# Mutating a minibinder against a PsbP C-terminal domain-containing protein

Target, from Chloracidobacterium: MMRHLWCGILLVTLWLAGTAAGTHTACAQEKTEPNARAASPPEVVSEVLGIRFTKPDRLWTVLNEEDSSLPKLVCLAEESDTWSPRFAVLALPSIIMPNGMEARLRQVKISYADNRRLAQSQDTADIAASQLRILKFEKTTFAGRDAMLFVYEISGEKNYRTVEYGFSYQNNFYIVQAAAPTELWEKPEGAAMFDRSFKSFSFLKSSSRK

Starting minibinder, 63 residues: MSEKEFRAYGLIIYNYRLAQVPPRKEKEKIIEKFSKFLRILSKEEGFSKEEREKYVEILEKLL

Structure prediction before any mutation:
Amino acid sequence: MMRHLWCGILLVTLWLAGTAAGTHTACAQEKTEPNARAASPPEVVSEVLGIRFTKPDRLWTVLNEEDSSLPKLVCLAEESDTWSPRFAVLALPSIIMPNGMEARLRQVKISYADNRRLAQSQDTADIAASQLRILKFEKTTFAGRDAMLFVYEISGEKNYRTVEYGFSYQNNFYIVQAAAPTELWEKPEGAAMFDRSFKSFSFLKSSSRK
Amino acid sequence: MSEKEFRAYGLIIYNYRLAQVPPRKEKEKIIEKFSKFLRILSKEEGFSKEEREKYVEILEKLL
Repeated sequence: MMRHLWCGILLVTLWLAGTAAGTHTACAQEKTEPNARAASPPEVVSEVLGIRFTKPDRLWTVLNEEDSSLPKLVCLAEESDTWSPRFAVLALPSIIMPNGMEARLRQVKISYADNRRLAQSQDTADIAASQLRILKFEKTTFAGRDAMLFVYEISGEKNYRTVEYGFSYQNNFYIVQAAAPTELWEKPEGAAMFDRSFKSFSFLKSSSRK
Repeated sequence: MSEKEFRAYGLIIYNYRLAQVPPRKEKEKIIEKFSKFLRILSKEEGFSKEEREKYVEILEKLL
């Protein structure tokens, strides 16, 4: 009962309202332990991508591939689990994302349909039995920019919910996303940790960059 | 961008995002699965062998 009451508060609407939180990262840096290496900063900073954010949990690991041809920064609760809760920033070259978030919507729909059809031909029953549900696709503001909020769920044996903010910046289309089993989103602490990470996202100061 | 290029990059991004820090054995499985996907899709979109090899190489370098 207690977890389901939080599901009502978990609705993406609370996330849309909480877009003005740029100062929280500095507060999150205050003392956890006086002198230990284990008190490493929970902040992820990429000077290559010009961004920063706070990990959803200080113990999550970070995959940093900022120099890749498809750059990503991924925070994972469990590195070896493909269903691991995650918080990620993807920087997709604008040339492969024509029309930004419209391209992202098409990409998700087409890639899901392709993967489902191919799974059926290869007898991969878990993907073949799943269903894509689009819960939200709407204009919003994220990190001071016009953005699209895209919320979708893959349902089947497990339900897995993804929340994405997409926006153009310089020569990239950025996707800032959180993804986890739907039941984690329904827990108060689960949704709150992702919300803090979304609200912590910001661009680094630049003297001449766009 | 052609429709087949868009679908290929969509599948690359899908697999790239899922391959977070997999063991070597899982990387090989991801690549094998993607290569099979492109072969099946070539019946609809006309991927040449060279195009399929190009997109597989792109994913391999990302993993």

The site combines a helical stretch of the target, including R106, S111, D114 and R117, with strands carrying nonpolar L90 and L92 and charged R86 and E164. The binder has three helices and meets the site mainly through the first.

All structures and binding outcomes here are predicted, not measured. Each variant is built on and compared with the template, the best design so far, beginning with the starting minibinder. Mutations are always in the binder.

## Variant 1: K33->D and F37->M

Problem: What happens when helix 2 takes K33->D and F37->M?

Solution: The variant is predicted to bind worse. In the template, F37 rests against target N115, L118 and Q122, while K33 grazes target I127. The variant cannot be placed reliably, so its contacts are unknown. Methionine may fit that helical surface less well, but either mutation could be responsible.

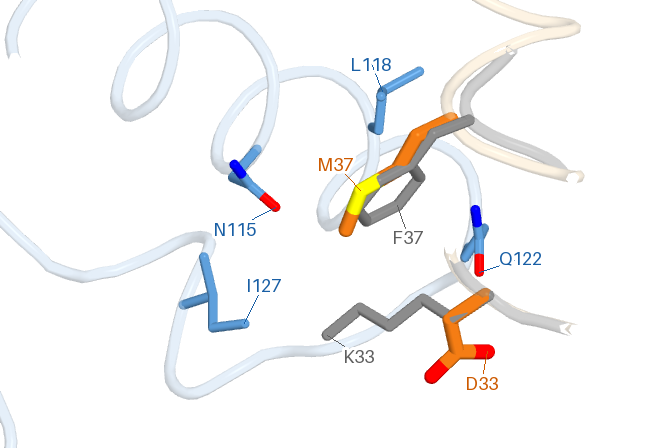
Overlay of K33->D and F37->M near target N115, L118, Q122 and I127, with old side chains gray, new ones orange and target residues blue. Here and below, any dashes link polar atoms that lie close in one sampled model; a bond that most other predictions lack is treated as absent in the text.

## Variant 2: R17->M and E44->D

Problem: How do R17->M in helix 1 and E44->D in helix 2 fare?

Solution: The prediction is about level, so the template stays. In a shifted pose, M17 still touches target L90 but gives up the salt bridge to target E164. It also removes a positive charge near target R86 and R104, which may offset that loss. The shorter D44 keeps the salt bridge to target R117.

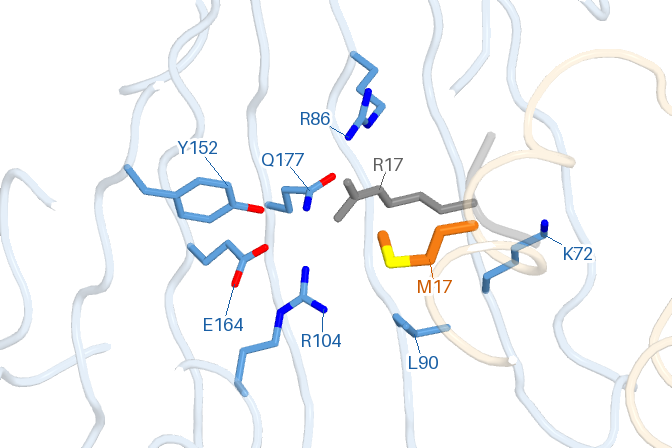
R17->M among target R86, L90, R104 and E164.

## Variant 3: R7->S and K36->E

Problem: What follows from R7->S in helix 1 and K36->E in helix 2?

Solution: The modelled interface deteriorates. Template R7 lies against target I110 and pairs with D114, though close to like-charged R117; binder K36 touches target Q122. No dependable pose emerges for the variant. Serine cannot form the salt bridge, a plausible cost, but the charge reversal at 36 may also matter.

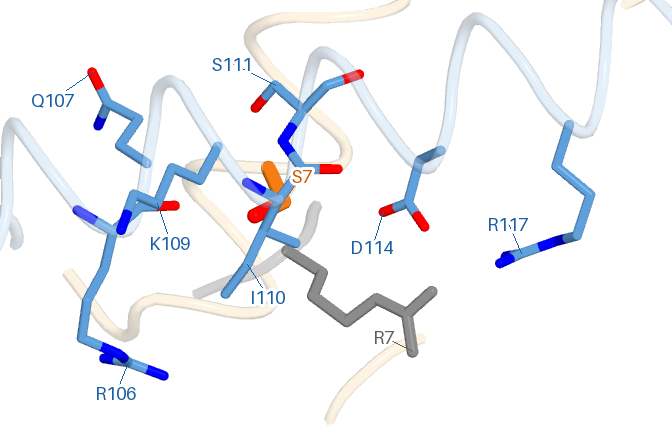
Overlay of R7->S near target I110, D114 and R117.

## Variant 4: K33->R and K36->F

Problem: What do K33->R and K36->F, a turn apart in helix 2, do?

Solution: They are predicted to destabilize the complex. The lysines sit by a target loop, K33 brushing its I127 and K36 meeting its Q122. Arginine keeps the charge, whereas phenylalanine may be a poor partner for polar glutamine. The new placement is too uncertain to confirm this.

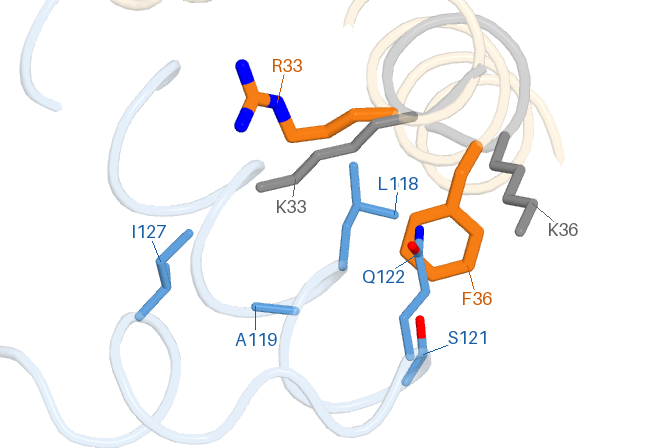
Overlay of K33->R and K36->F near target Q122 and I127.

## Variant 5: F6->S and L11->G

Problem: How does the design respond to F6->S and L11->G in helix 1?

Solution: It is less likely to bind, by the model. The F6 ring lies across target A103, R106, Q107 and I110, and binder L11 skims target S111, D114 and N115. The variant has no trustworthy pose. Serine offers far less packing surface, and glycine may loosen the helix.

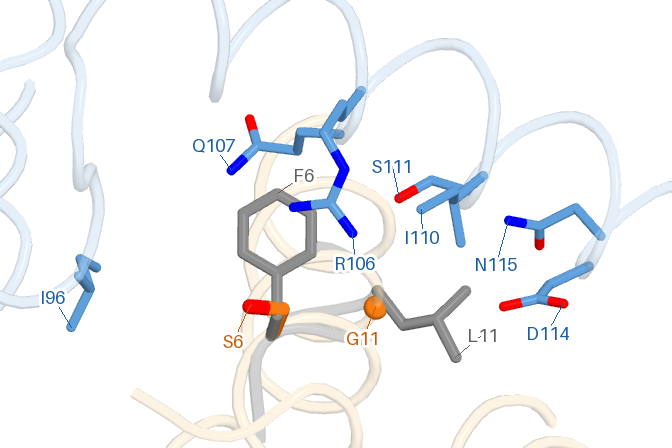
Overlay of F6->S and L11->G near target R106, Q107, S111 and N115.

## Variant 6: M1->W and F6->E

Problem: Where do M1->W at the N-terminus and F6->E in helix 1 leave the design?

Solution: It comes out behind in the prediction. Template M1 touches target I96, next to the patch covered by binder F6. With the variant's position unresolved, the cause is open: tryptophan may crowd the site, or glutamate may resist burial where a ring used to sit.

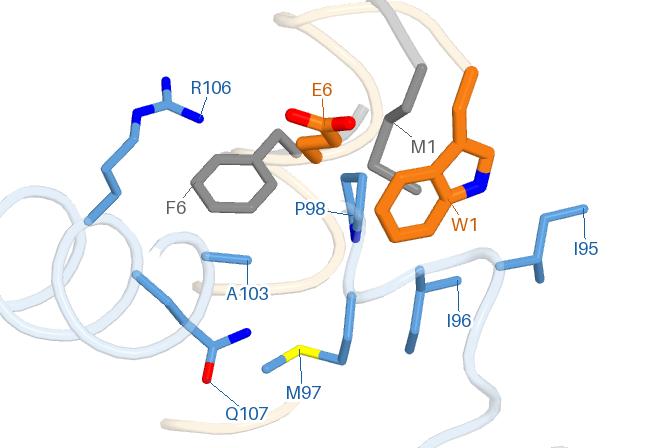
Overlay of M1->W and F6->E near target I96, A103, R106 and Q107.

## Variant 7: I12->F and K36->R

Problem: What is the effect of I12->F in helix 1 with K36->R in helix 2?

Solution: Binding is predicted to be worse. Template I12 only just reaches target L70, and K36 leans on target Q122. Both replacements are larger, but the variant has no reliable pose, and these modest contacts do not explain the result.

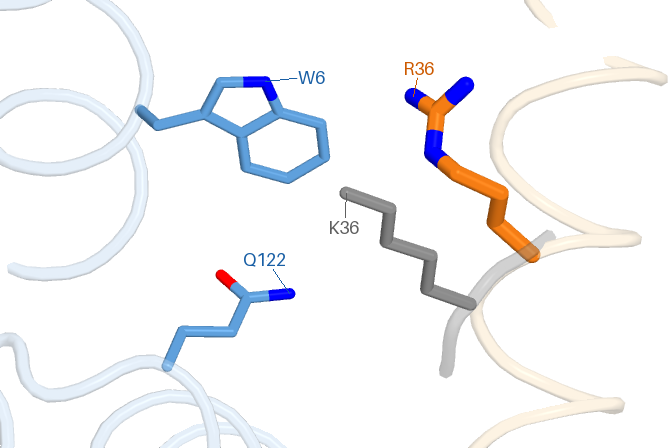
K36->R with target W6 and Q122.

## Variant 8: F6->Q and E44->Q

Problem: How do the glutamines of F6->Q and E44->Q compare with the template?

Solution: By the model, they make binding less likely. The mutations remove the ring beside target A103 and I110 and the negative charge paired with target R117. New contacts cannot be assigned, and either loss could account for the decline.

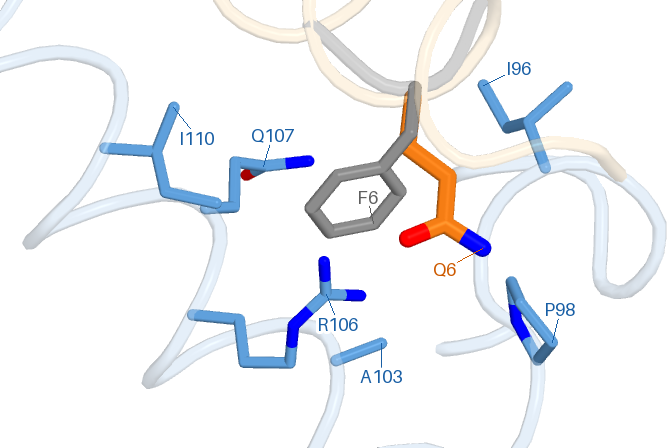
Overlay of F6->Q near target A103, R106, Q107 and I110.

## Variant 9: Y9->E and Y14->L

Problem: What comes of replacing helix 1 tyrosines through Y9->E and Y14->L?

Solution: The pair is predicted to destabilize the complex. Template Y9 contacts target I96, and Y14 contacts target N115. The variant finds no convincing position. Glutamate probably suits a nonpolar isoleucine poorly, and leucine lacks tyrosine's reach and hydroxyl.

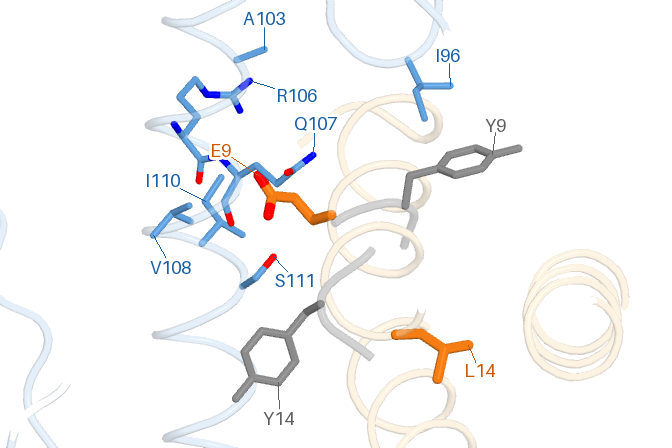
Overlay of Y9->E and Y14->L near target I96, Q107 and S111.

## Variant 10: F6->T and L11->N

Problem: What happens with F6->T and L11->N in helix 1?

Solution: Predicted binding is essentially unchanged, and the template stays. T6 keeps the ring's contacts with target R106, Q107 and I110, but not A103. Where leucine made only light contact, N11 sits against target S111 and hydrogen bonds to D114 and N115. The pose shifts, and binder E3 loses its salt bridge to target R106. The new hydrogen bonds may balance the losses, and a ring at position 6 is evidently not essential in the model.

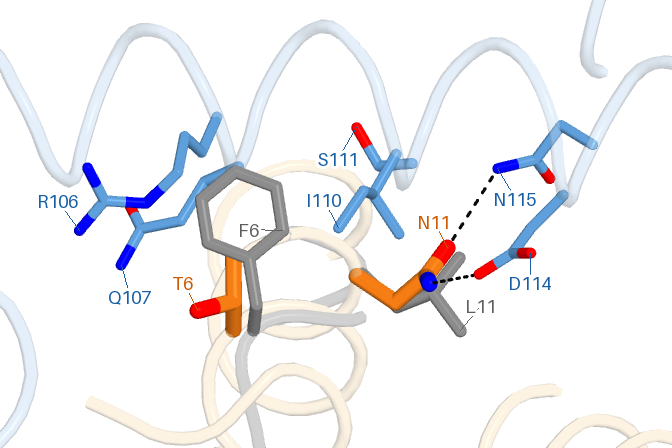
Overlay of F6->T and L11->N near target Q107, I110, S111, D114 and N115.

## Variant 11: Y9->L and Y16->K

Problem: How do Y9->L and Y16->K, both in helix 1, turn out?

Solution: The variant falls behind in the prediction. Template Y16 hydrogen bonds to target E65, S68 and the L70 backbone, and rests against target L70 and K72. Lysine could disrupt that network and repel K72, while leucine at 9 may cover target I96 less well. No reliable pose is available to check either idea.

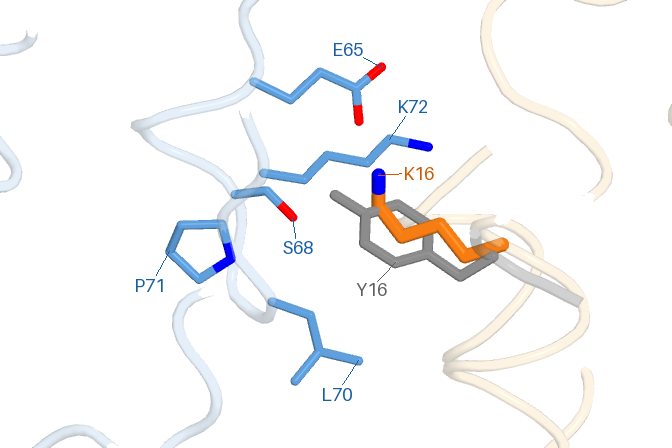
Overlay of Y16->K near target E65, S68, L70 and K72.

## Variant 12: F6->Q and F37->R

Problem: What results from F6->Q in helix 1 and F37->R in helix 2?

Solution: The design is predicted to bind worse. It gives up the rings against target Q107 and L118, and its own placement is uncertain. F6->Q is shared with variant 8, which casts suspicion on it, but neither variant isolates it.

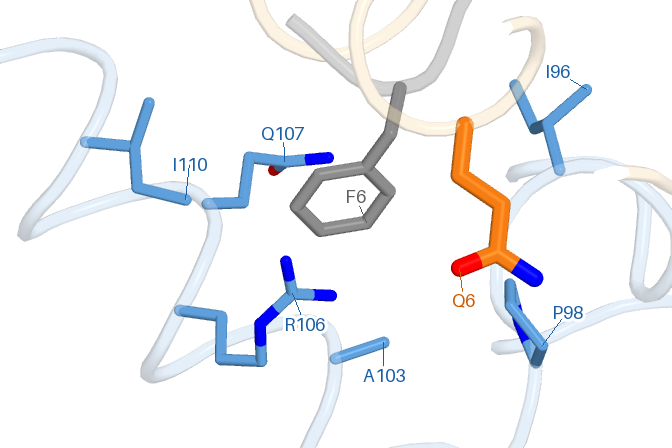
Overlay of F6->Q beside target P98, A103, Q107 and I110.

## Variant 13: E44->D and L62->F

Problem: What does E44->D do together with L62->F in helix 3?

Solution: The modelled interface deteriorates. Template E44 pairs with target R117, and L62 meets target L70; the variant's contacts are unresolved. Because D44 keeps its salt bridge in variant 2, the bulkier F62 is the likelier cause, though that is an inference.

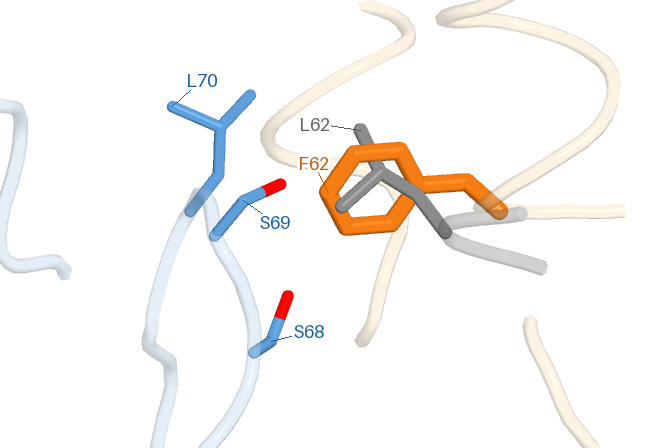
Overlay of L62->F near target S68, S69 and L70.

## Variant 14: Y16->W and R17->E

Problem: How do the neighboring helix 1 mutations Y16->W and R17->E fare?

Solution: This variant comes out far ahead in the prediction and becomes the template, carrying both mutations forward. The pose shifts, and W16 trades tyrosine's hydrogen bonds for packing against target K72, V74 and L90, a strand surface that plausibly suits a broad ring.

E17 forms salt bridges with target R86 and R104, where arginine faced like charges, and hydrogen bonds to target Q177. However, it now sits near like-charged target E164. Elsewhere, binder L11, N15 and K36 gain hydrogen bonds. Neither mutation can be credited alone.

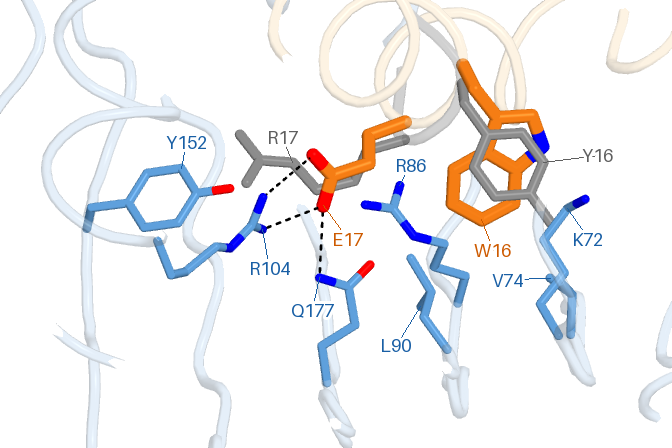
Overlay of Y16->W and R17->E near target V74, R86, L90, R104 and Q177.

## Variant 15: E3->N and Y14->L

Problem: What do E3->N and Y14->L in helix 1 do to this template?

Solution: They make it far less likely to bind, by the model. E3 pairs with target R106, and Y14 nestles against target S111, Y112 and N115. The variant cannot be positioned with confidence. Y14->L also features in the setback of variant 9, suggesting that the ring matters, though losing the charge at 3 may contribute.

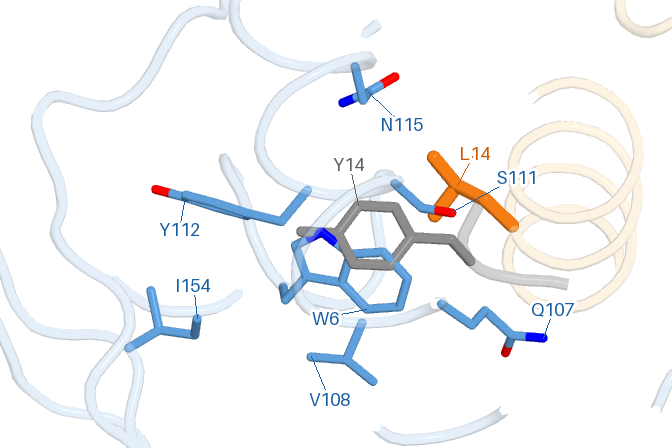
Y14->L with target S111, Y112 and N115.

## Variant 16: E17->R and F37->R

Problem: What happens when E17->R restores the helix 1 arginine and F37->R adds one to helix 2?

Solution: The modelled interface improves, and both mutations enter the template. In another shifted pose, R17 leaves glutamate's partners, target R86 and R104, to pair with target E164 and lie along L132, F150 and Y152. Binder R37 keeps the packing against target L118, A119 and Q122 and adds hydrogen bonds to N115 and Q122.

Arginine's long stem and polar tip may suit both mixed surfaces, although their contributions cannot be separated. F37->R accompanies a decline in variant 12, so the surrounding mutations appear to matter.

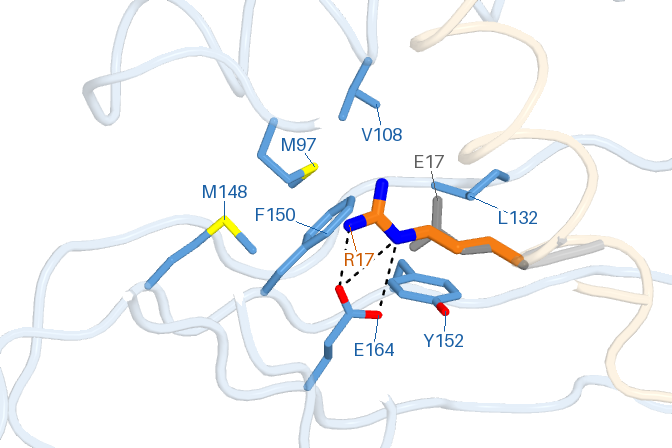
Overlay of E17->R near target L132, F150, Y152 and E164.

## Variant 17: E3->L and E44->F

Problem: What follows from E3->L in helix 1 and E44->F in helix 2?

Solution: The mutations are predicted to destabilize the complex severely. Template E3 and E44 form salt bridges with target R106 and R117, respectively. Nonpolar side chains cannot replace those pairings, a likely explanation, although the variant yields no dependable pose.

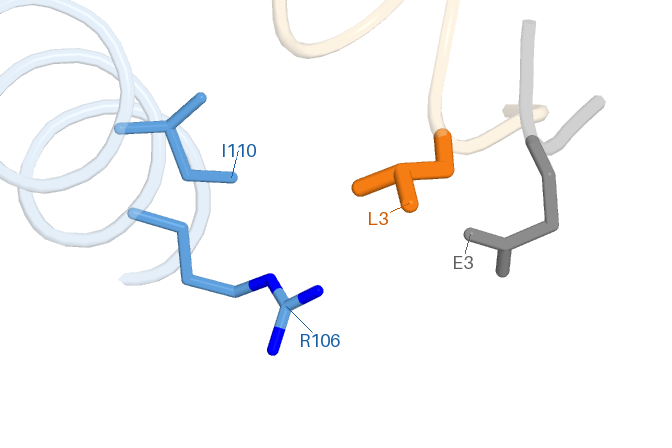
E3->L with target R106 and I110.

## The resulting design

The best design overall is variant 16: MSEKEFRAYGLIIYNWRLAQVPPRKEKEKIIEKFSKRLRILSKEEGFSKEEREKYVEILEKLL

It differs from the start only by Y16->W and F37->R, since position 17 returns to arginine. It is predicted to bind far better than the starting minibinder, and its interface is modelled with confidence.

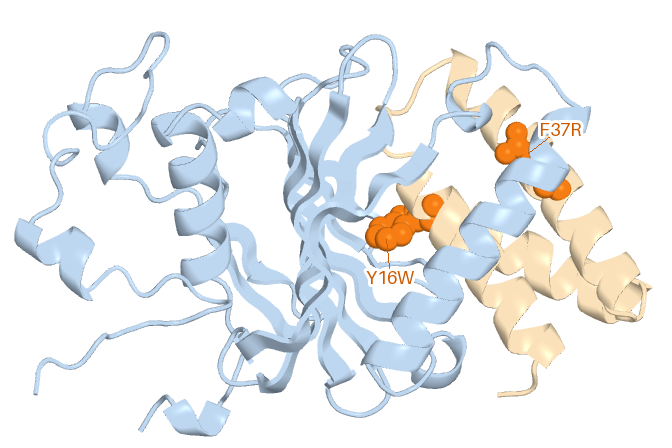
The whole final complex, target pale blue and binder pale orange, with the side chains from Y16->W and F37->R as orange spheres.

## What this target wants from a binder

The predictions favor a first helix that reaches both the target's helical surface and its strands. They support a large aromatic at 16, where W16 finally rests against target L90, I175 and Q177. Position 17 accepts either charge, depending on the pose: glutamate pairs with target R86 and R104, arginine with target E164. On helix 2, the best design has an arginine at 37 that both packs and hydrogen bonds.

The predictions also favor keeping the rings of binder F6, Y9 and Y14, and the charges of binder E3, R7 and E44 opposite target R106, D114 and R117. Binder L62 supplies nonpolar contact with target L70, L90 and L92.

They argue against removing those salt bridges, placing lysine at 16 or leucine at 14, enlarging L62 or replacing K36. Polar residues at 6 generally fare poorly, except threonine alongside L11->N. Because every variant carries a pair of mutations, these preferences for single positions remain inferences.